Biochemist: The target is a bacterial coiled coil domain-containing protein.

Target sequence: MTTKEEFLTKAQTIIDTQQAKLEQLKEKVQDESGEALAEIKEAISNLEPKLEQAKAKVSEIADAADDKWKDLKETLEAGWEEASNQLEAGWNNLTDSIKSMFS

Starting minibinder sequence: SKKKKKKKKKKAIRRLKERAFPRFKRLIDRFGLSESDRRELEEIFREKVLIIDLYIDIEGEDGDEDEVEAKYNELLEPVFDYIERKAEAA

Predicted starting complex, target first:
């Protein structure tokens, strides 16, 4: 990431893509009551706060004044990286839960 | 375009699922199952197919239509094996 705007565009694209996938998955499972899907539904629900944390980090970067971006860049990017890693871990957990159903 | 490719993938999966249900019915019809056992197997089959749908939604957008269909079939065959074993035990 070389500029604030480039960073935000990439981060927002990631968030938008993952939000759309999350909403699609939620819709598919919202009416299911079977125990077989309980682990998957829990993993989906655990993604929501992680996605909200990532959104909050993007908002924090967007709210930073451009003249202060140079001073805060490393701290703000580290916060995004942490939130992004947690979000990725959440998706991996969901994928693992789904894969375990095929054993 | 991405939208066009996504729509083609959905059509391919829909047609695959439309063939899968008659195959499931033919499979379980080979066993003299009670109505209760038949309903149980139908529920299991529906749940397994849903789980495959979720997996493909997460993993399948990067592949083309043929790759997604092949992966779907790969995941579906063990489901039929499982159903057959359950029907034999019923």
């Amino acid at each position: 990431m070389t500029t604030k705007e480039e960073f935000l565009t990439k981060a927002q694209t990631i968030i938008d893509t993952q939000q759309a996938k999350l909403e699609q998955l939620k819709e598919k499972v919202q009416d299911e009551s079977g125990e077989a899907l309980a682990e998957i539904k829990e993993a989906i629900s655990n993604l929501e706060p992680k996605l909200e944390q990532a959104k909050a980090k993007v908002s924090e970067i967007a709210d930073a004044a451009d003249d202060k971006w140079k001073d805060l860049k490393e701290t703000l990017e580290a916060g995004w990286e942490e939130a992004s890693n947690q979000l990725e871990a959440g998706w991996n957990n969901l994928t693992d839960s789904i894969k375990s159903m095929f054993s | 375009s991405k939208k066009k490719k996504k729509k083609k993938k959905k059509k391919a999966i829909r047609r695959l699922k439309e063939r899968a249900f008659p195959r499931f019915k033919r499979l379980i019809d080979r066993f003299g199952l009670s109505e209760s056992d038949r309903r149980e197997l139908e529920e299991i089959f529906r749940e397994k197919v849903l789980i495959i749908d979720l997996y493909i939604d997460i993993e399948g957008e990067d592949g083309d239509e043929d790759e997604v269909e092949a992966k779907y079939n790969e995941l579906l065959e063990p489901v039929f094996d499982y159903i057959e074993r359950k029907a034999e035990a019923a």

Structural biologist: Every structure and binding outcome we discuss is a computed prediction, not a measurement.

Biochemist: The first trial changes the binder's isoleucine 51 to alanine, tyrosine 55 to phenylalanine and isoleucine 58 to valine. What happens?

Structural biologist: The variant is expected to be a stronger binder and becomes the parent sequence, on which further substitutions are made. All three trim side chains on helix 2. Ala51 keeps the target's Met101 but gives up Leu37 and Phe102. Phe55, lacking the hydroxyl, still lies against target Ile98, Lys99 and Phe102. Val58 keeps target Leu25, trades Leu94 for Trp91 and adds a backbone hydrogen bond to Lys21. Smaller groups may let the helix settle better, though no single substitution can be credited.

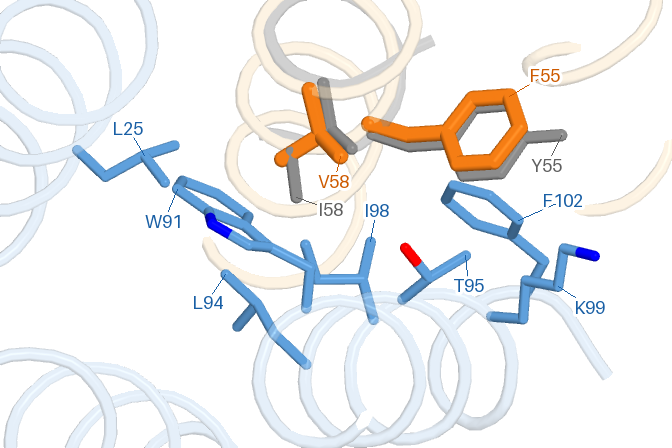
Isoleucine 58 to valine and tyrosine 55 to phenylalanine, old side chains gray and new orange, with target residues including Leu25, Trp91 and Ile98 in blue. These views use one predicted model apiece and draw its polar contacts as dashes; the text follows the consensus of the predictions, so the two can differ.

Biochemist: What about lysine 48 to arginine, glutamate 74 to arginine and proline 78 to asparagine?

Structural biologist: That combination is superior by the score, and all three carry forward. Arg48 retains the hydrogen bond to the backbone of target Met101 and now also rests against that residue. On helix 3, proline only grazes target Phe102, whereas Asn78 contacts it and hydrogen bonds to its backbone. Removing proline may also steady the helix. Position 74 has no lasting target contact before or after.

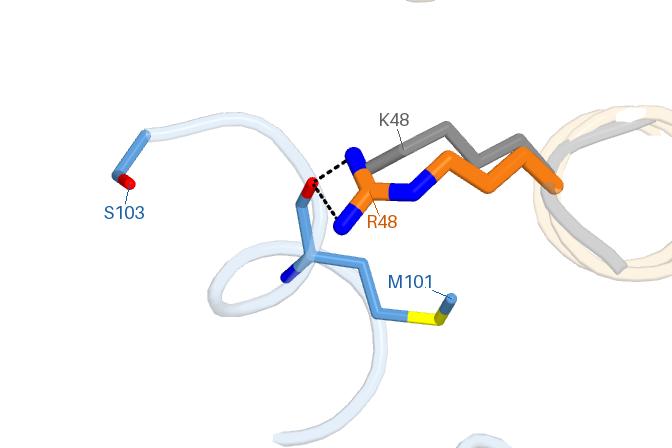
Lysine 48 to arginine, beside target Met101 and Ser103.

Biochemist: And glutamate 47 to isoleucine, phenylalanine 55 to methionine and leucine 75 to glutamine?

Structural biologist: A weaker binder is expected, so the parent sequence stays. Ile47 removes a negative charge near target Glu32 and adds contact with Ala36, while Met55 reaches target Phe102. However, Gln75 largely loses leucine's contact with Phe102, and binder Asn78 lets go of it too. Those helix 3 losses may outweigh the gains.

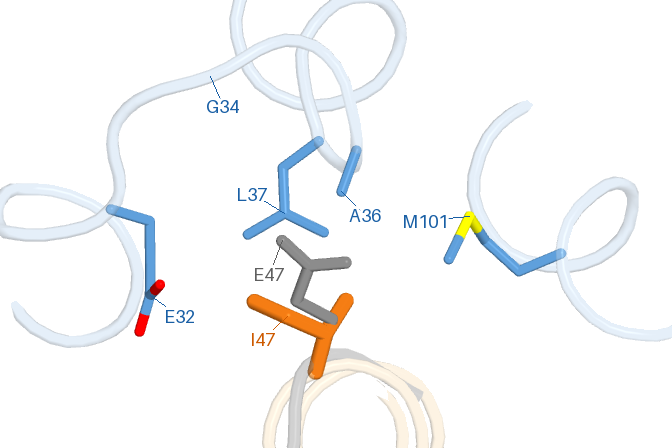
Glutamate 47 to isoleucine, near target Glu32, Ala36 and Leu37.

Biochemist: How do arginine 46 to lysine, glutamate 47 to phenylalanine and phenylalanine 55 to tryptophan fare?

Structural biologist: By the score they are far inferior, and the binder cannot be placed reliably. In the parent sequence, Arg46 forms a salt bridge with target Glu32, Glu47 touches target Leu37, and Phe55 covers target Ile98 and Lys99. Larger rings might crowd these sites, but there are no trustworthy new contacts to check.

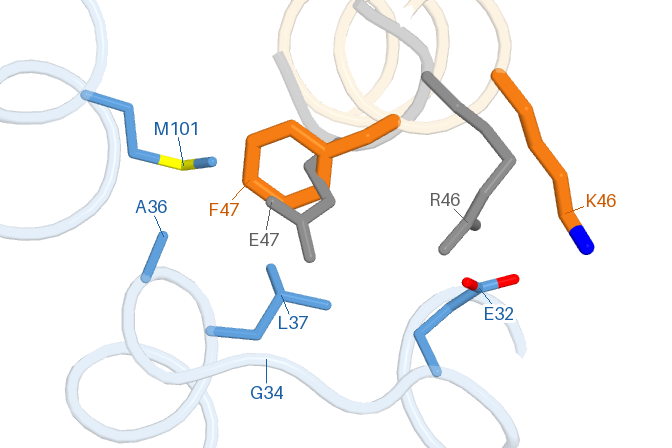
Glutamate 47 to phenylalanine and arginine 46 to lysine, with target Glu32 and Leu37.

Biochemist: What does leucine 50 to methionine do alone?

Structural biologist: It is inferior by the score. Leu50, on helix 2, leans on target Glu32; methionine keeps that contact and adds Leu37. The contacts do not explain the decline, although a more flexible side chain may cost more to hold in place.

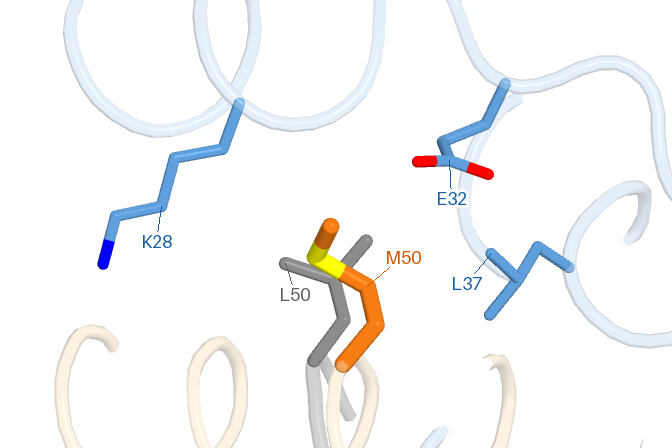
Leucine 50 to methionine, among target Lys28, Glu32 and Leu37.

Biochemist: And arginine 48 to methionine?

Structural biologist: This is expected to be a weaker binder. Methionine touches target Met101 and Phe102, but its side chain cannot donate arginine's hydrogen bond to the Met101 backbone. Binder Glu47 gains contacts with target Gly34 and Ala36, apparently without compensating. That suggests a donor is valuable at position 48.

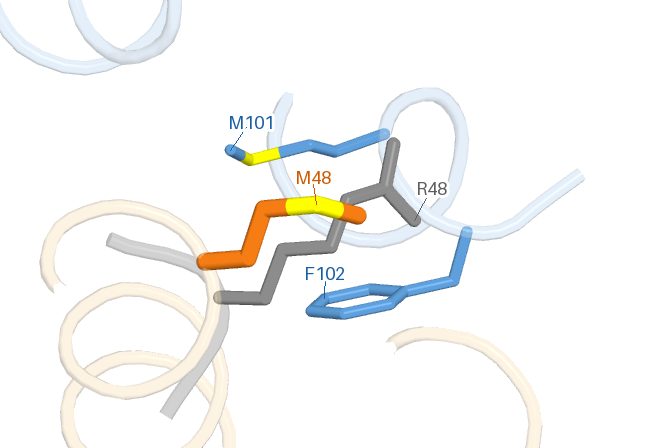
Arginine 48 to methionine, next to target Met101 and Phe102.

Biochemist: Suppose arginine 46 to valine and glutamate 47 to glycine accompany arginine 48 to methionine.

Structural biologist: Then a much weaker binder is expected, with no dependable binding arrangement. The substitutions remove the side chains that pair with target Glu32, touch Leu37 and bond to the Met101 backbone. Glycine may also loosen helix 2, but these effects cannot be separated.

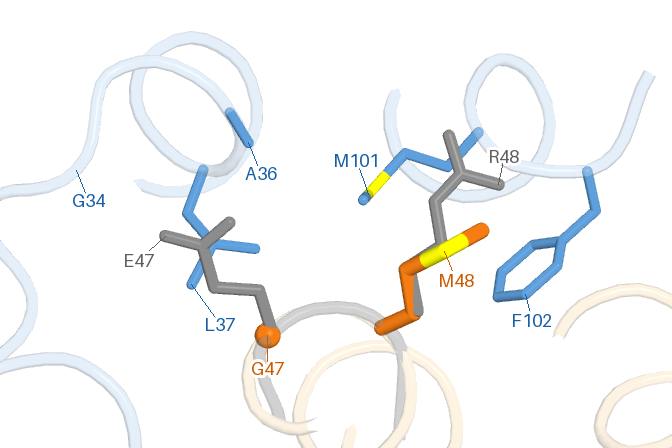
Arginine 48 to methionine and glutamate 47 to glycine, overlaid on the earlier pose near target Leu37 and Met101.

Biochemist: What comes of alanine 51 to valine, asparagine 78 to methionine and valine 79 to tyrosine?

Structural biologist: The result is far inferior by the score, and its position on the target is uncertain. All three original residues contact target Phe102, with Asn78 also bonding to its backbone. Adding bulk around that ring while removing a hydrogen bond donor plausibly spoils the fit.

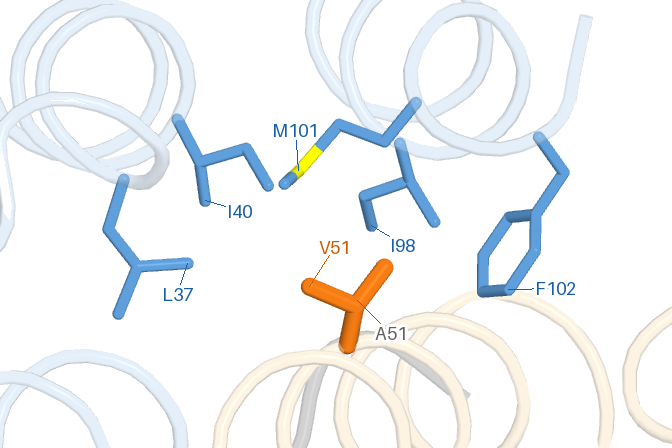
Alanine 51 to valine, with target Leu37, Met101 and Phe102.

Biochemist: And just alanine 51 to leucine?

Structural biologist: It is expected to be a much weaker binder. Leucine keeps target Met101 and Phe102 and reaches Leu37, as the starting isoleucine does. Meanwhile, binder Glu47 loses target Leu37, and binder Leu75 loses target Phe102. I infer that a large side chain here wedges its neighbors away from the target, where alanine allows a close approach.

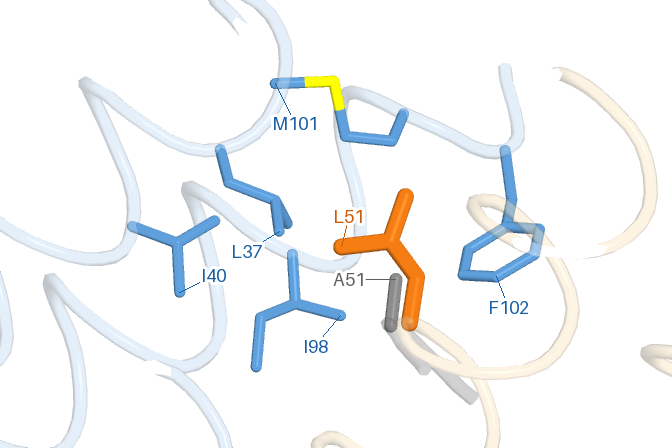
Alanine 51 to leucine, amid target Leu37, Ile40, Met101 and Phe102.

Biochemist: How about glutamate 47 to aspartate?

Structural biologist: The score puts it as inferior to the parent sequence. Both acids touch target Leu37 and sit near the similarly charged Glu32, so the contacts offer no explanation. Aspartate's lower tendency to form helices is one possibility.

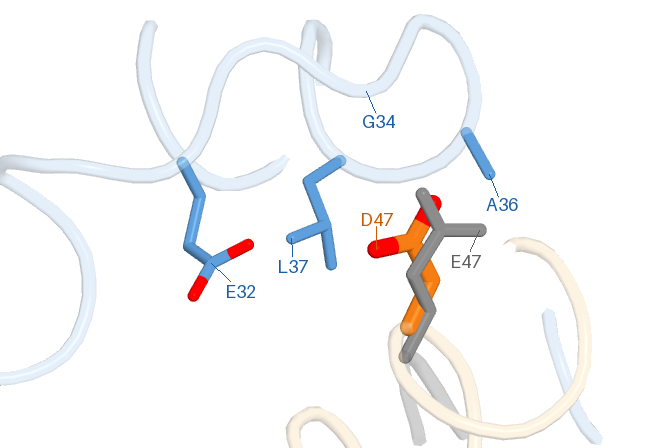
Glutamate 47 to aspartate, near target Glu32 and Leu37.

Biochemist: What follows from valine 58 to histidine?

Structural biologist: A much weaker binder is expected. Valine nestles among target Leu25, Trp91 and Leu94. Histidine keeps Trp91 and the backbone bond to target Lys21, and adds a hydrogen bond to target Thr95, but leaves both leucines. Binder Asn78 also loses its packing against target Phe102. A polar ring seems poorly suited to this hydrophobic patch, even with a new hydrogen bond.

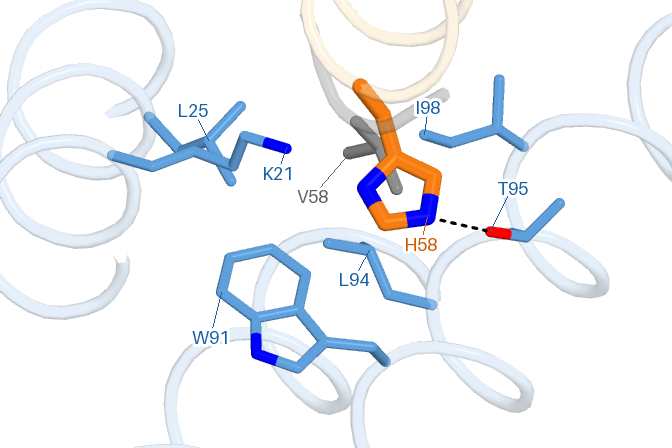
Valine 58 to histidine, with target Leu25, Trp91, Leu94 and Thr95.

Biochemist: Take alanine 51 to glutamate, leucine 54 to methionine and leucine 75 to methionine.

Structural biologist: Together they are far inferior by the score, and no reliable complex emerges. In the parent sequence, Ala51 meets target Met101 and Phe102, Leu54 meets target Lys28 and Val29, and Leu75 meets Phe102. Burying a larger, charged group at position 51 could be costly, though this trial does not isolate it.

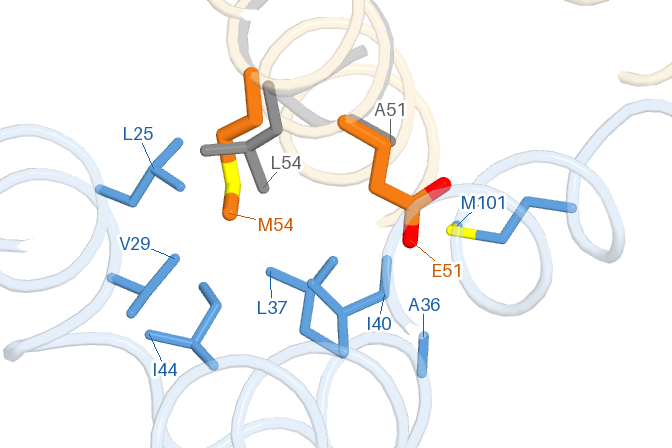
Alanine 51 to glutamate and leucine 54 to methionine, overlaid on the earlier pose near target Val29, Leu37 and Met101.

Biochemist: And leucine 50 to methionine, leucine 54 to glutamine and asparagine 78 to glutamate?

Structural biologist: This variant is expected to be a much weaker binder, and its placement is unresolved. Met50 is already unfavorable alone. Gln54 puts a polar group where leucine meets target Lys28 and Val29, and Glu78 lacks asparagine's side-chain donor for the target's Phe102 backbone. Any of these may contribute.

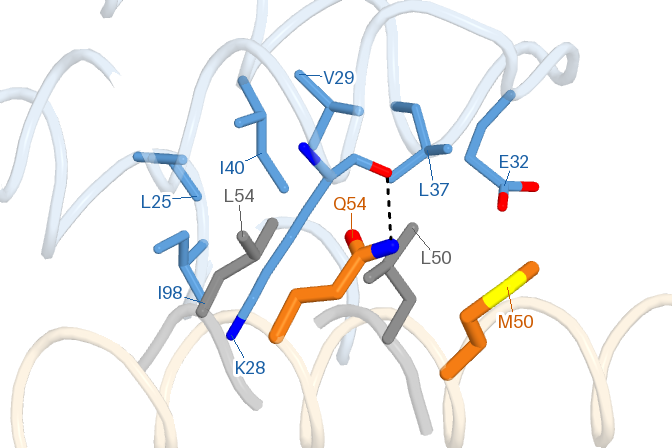
Leucine 54 to glutamine and leucine 50 to methionine, beside target Lys28, Val29 and Glu32.

Biochemist: What does lysine 71 to methionine give?

Structural biologist: It is superior by the score and becomes the parent sequence. Lys71, on helix 3, has no persistent target contact, whereas methionine lies against target Lys99 and Phe102. A neutral, hydrophobic chain probably suits the ring and avoids repelling that lysine. Elsewhere, binder Glu47 shifts from target Glu32 and Leu37 toward Ala36, and binder Leu50 gains Leu37. Target Phe102 picks up binder Arg48 while largely losing Leu75.

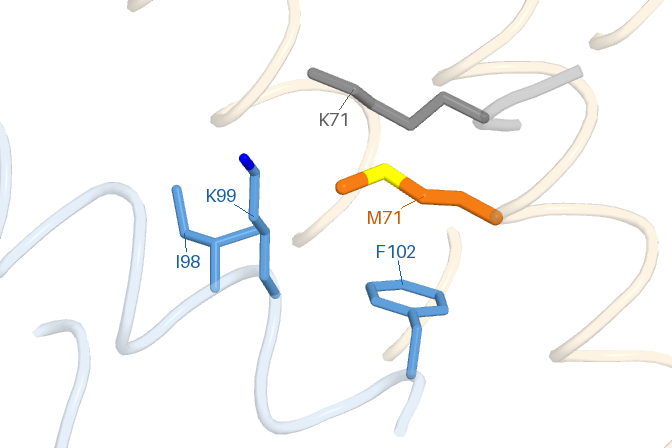
Lysine 71 to methionine, with the earlier binder overlaid on the new pose beside target Ile98, Lys99 and Phe102.

Biochemist: How about lysine 17 to arginine, glycine 32 to proline and arginine 46 to lysine?

Structural biologist: These are expected to make a weaker binder. Lys46 fails to maintain arginine's salt bridge with target Glu32, and binder Glu47 again sits near that acid. Binder positions 17, on helix 1, and 32, in a loop, remain without stable target contacts. The lost bridge is a plausible cause, but proline could also strain the loop.

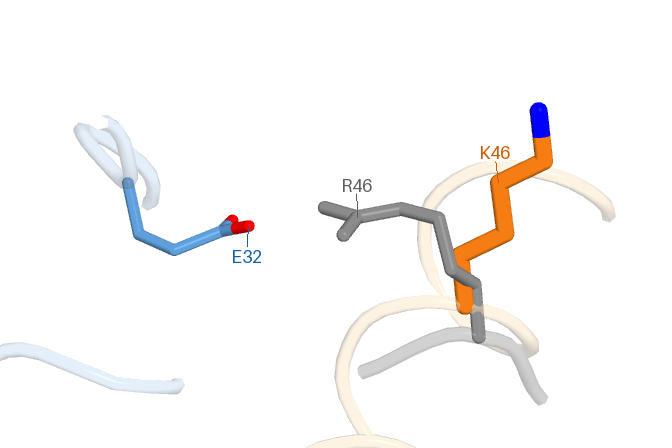
Arginine 46 to lysine, with target Glu32.

Biochemist: And leucine 75 to alanine?

Structural biologist: The score is essentially unchanged, so leucine stays. With Met71 present, Leu75 only brushes target Phe102, as does alanine, suggesting that bulk here now matters little. Some other contacts disappear, including binder Arg48's hydrogen bond to target Met101, so that bond is apparently not always essential.

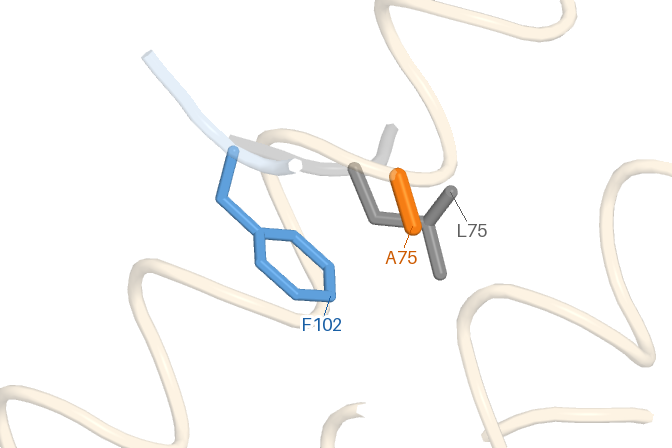
Leucine 75 to alanine, beside target Phe102.

Biochemist: What about lysine 17 to arginine by itself?

Structural biologist: It is about level by the score and is not retained. Both residues are positive, and neither engages the target. This points toward Pro32 or Lys46 as the liability in the earlier combination.

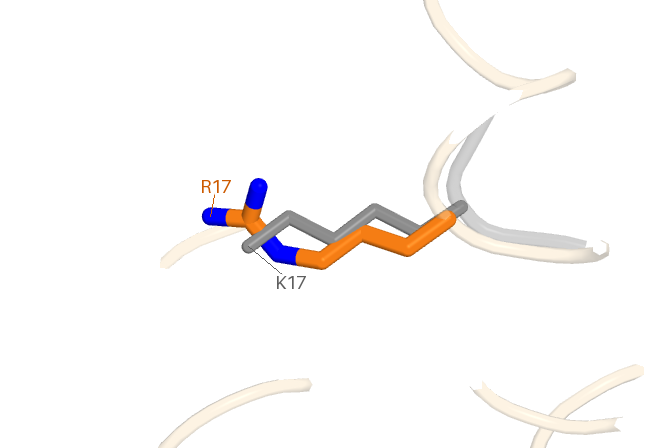
Lysine 17 to arginine, with no target residue near enough to draw.

Biochemist: And leucine 16 to tryptophan, glutamate 59 to glutamine and alanine 90 to glutamine?

Structural biologist: That set is inferior by the score. Gln59 loses glutamate's glancing contact with target Thr95, while binder positions 16 and 90 stay outside the interface. Binder Asp53 gains a salt bridge to target Lys28, and binder Glu47 loses target Ala36. These shifts give no clear explanation; tryptophan might disturb the binder's own packing.

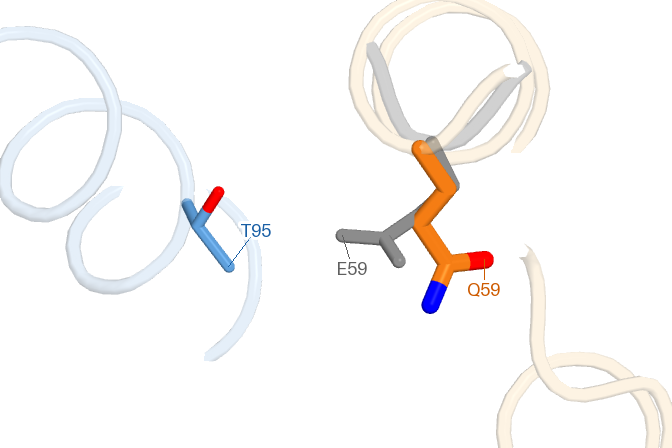
Glutamate 59 to glutamine, near target Thr95.

Biochemist: What happens with glutamate 47 to asparagine, valine 58 to proline and arginine 74 to lysine?

Structural biologist: The expectation is a weaker binder. Asn47 keeps target Ala36. Arg74, by now touching target Phe102 and bonding to the Ser103 backbone, gives way to a lysine that touches both without the bond. Pro58 loses valine's contacts with target Lys21, Leu25, Trp91 and Leu94, and binder Asp57 switches its salt bridge from target Lys28 to Lys21. Proline may distort helix 2, though its effect is not isolated.

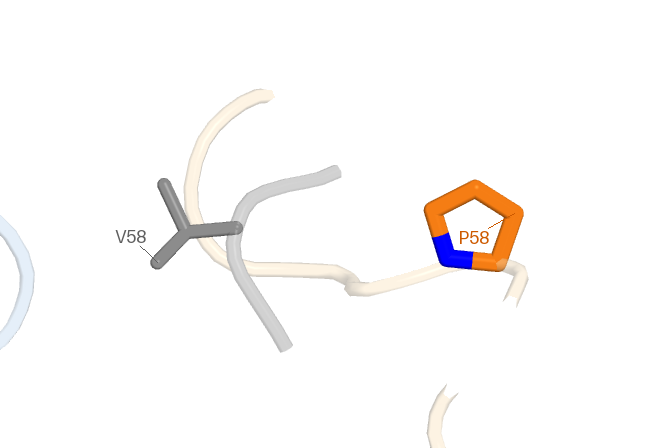
Valine 58 to proline, with the earlier binder overlaid on the new pose and no target residue near enough to draw.

Biochemist: Which design is best overall?

Structural biologist: The parent sequence with Met71, which is expected to be a much stronger binder than the start. It also carries Arg48, Ala51, Phe55, Val58, Arg74 and Asn78.

Its sequence: SKKKKKKKKKKAIRRLKERAFPRFKRLIDRFGLSESDRRELEEIFRERVLAIDLFIDVEGEDGDEDEVEAMYNRLLENVFDYIERKAEAA

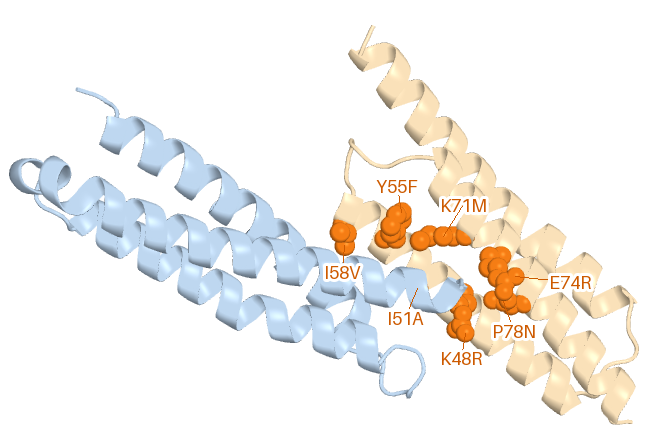
The whole final complex, target pale blue and binder pale orange, with side chains that differ from the start as orange spheres.

Biochemist: So what does this target want from a binder?

Structural biologist: The predictions favor a closely fitted hydrophobic face on helix 2. That means tiny Ala51 against target Met101 and Phe102, compact Val58 against target Leu25, Trp91 and Leu94, and aromatic Phe55 against target Ile98 and Lys99. Binder Leu50 and Leu54 extend this face toward target Leu37 and Val29, while binder Ile52, Met71 and Arg74 surround target Phe102.

At the edges, they favor polar partners: binder Arg46 for target Glu32, binder Asp57 for target Gln24 and Lys28, and binder Arg48 for the target's Met101 backbone. They disfavor leucine at binder position 51, histidine at 58, aspartate at 47 and methionine at 48 or 50. Combined substitutions also caution, less conclusively, against charge at 51, proline at 58 and replacing Arg46.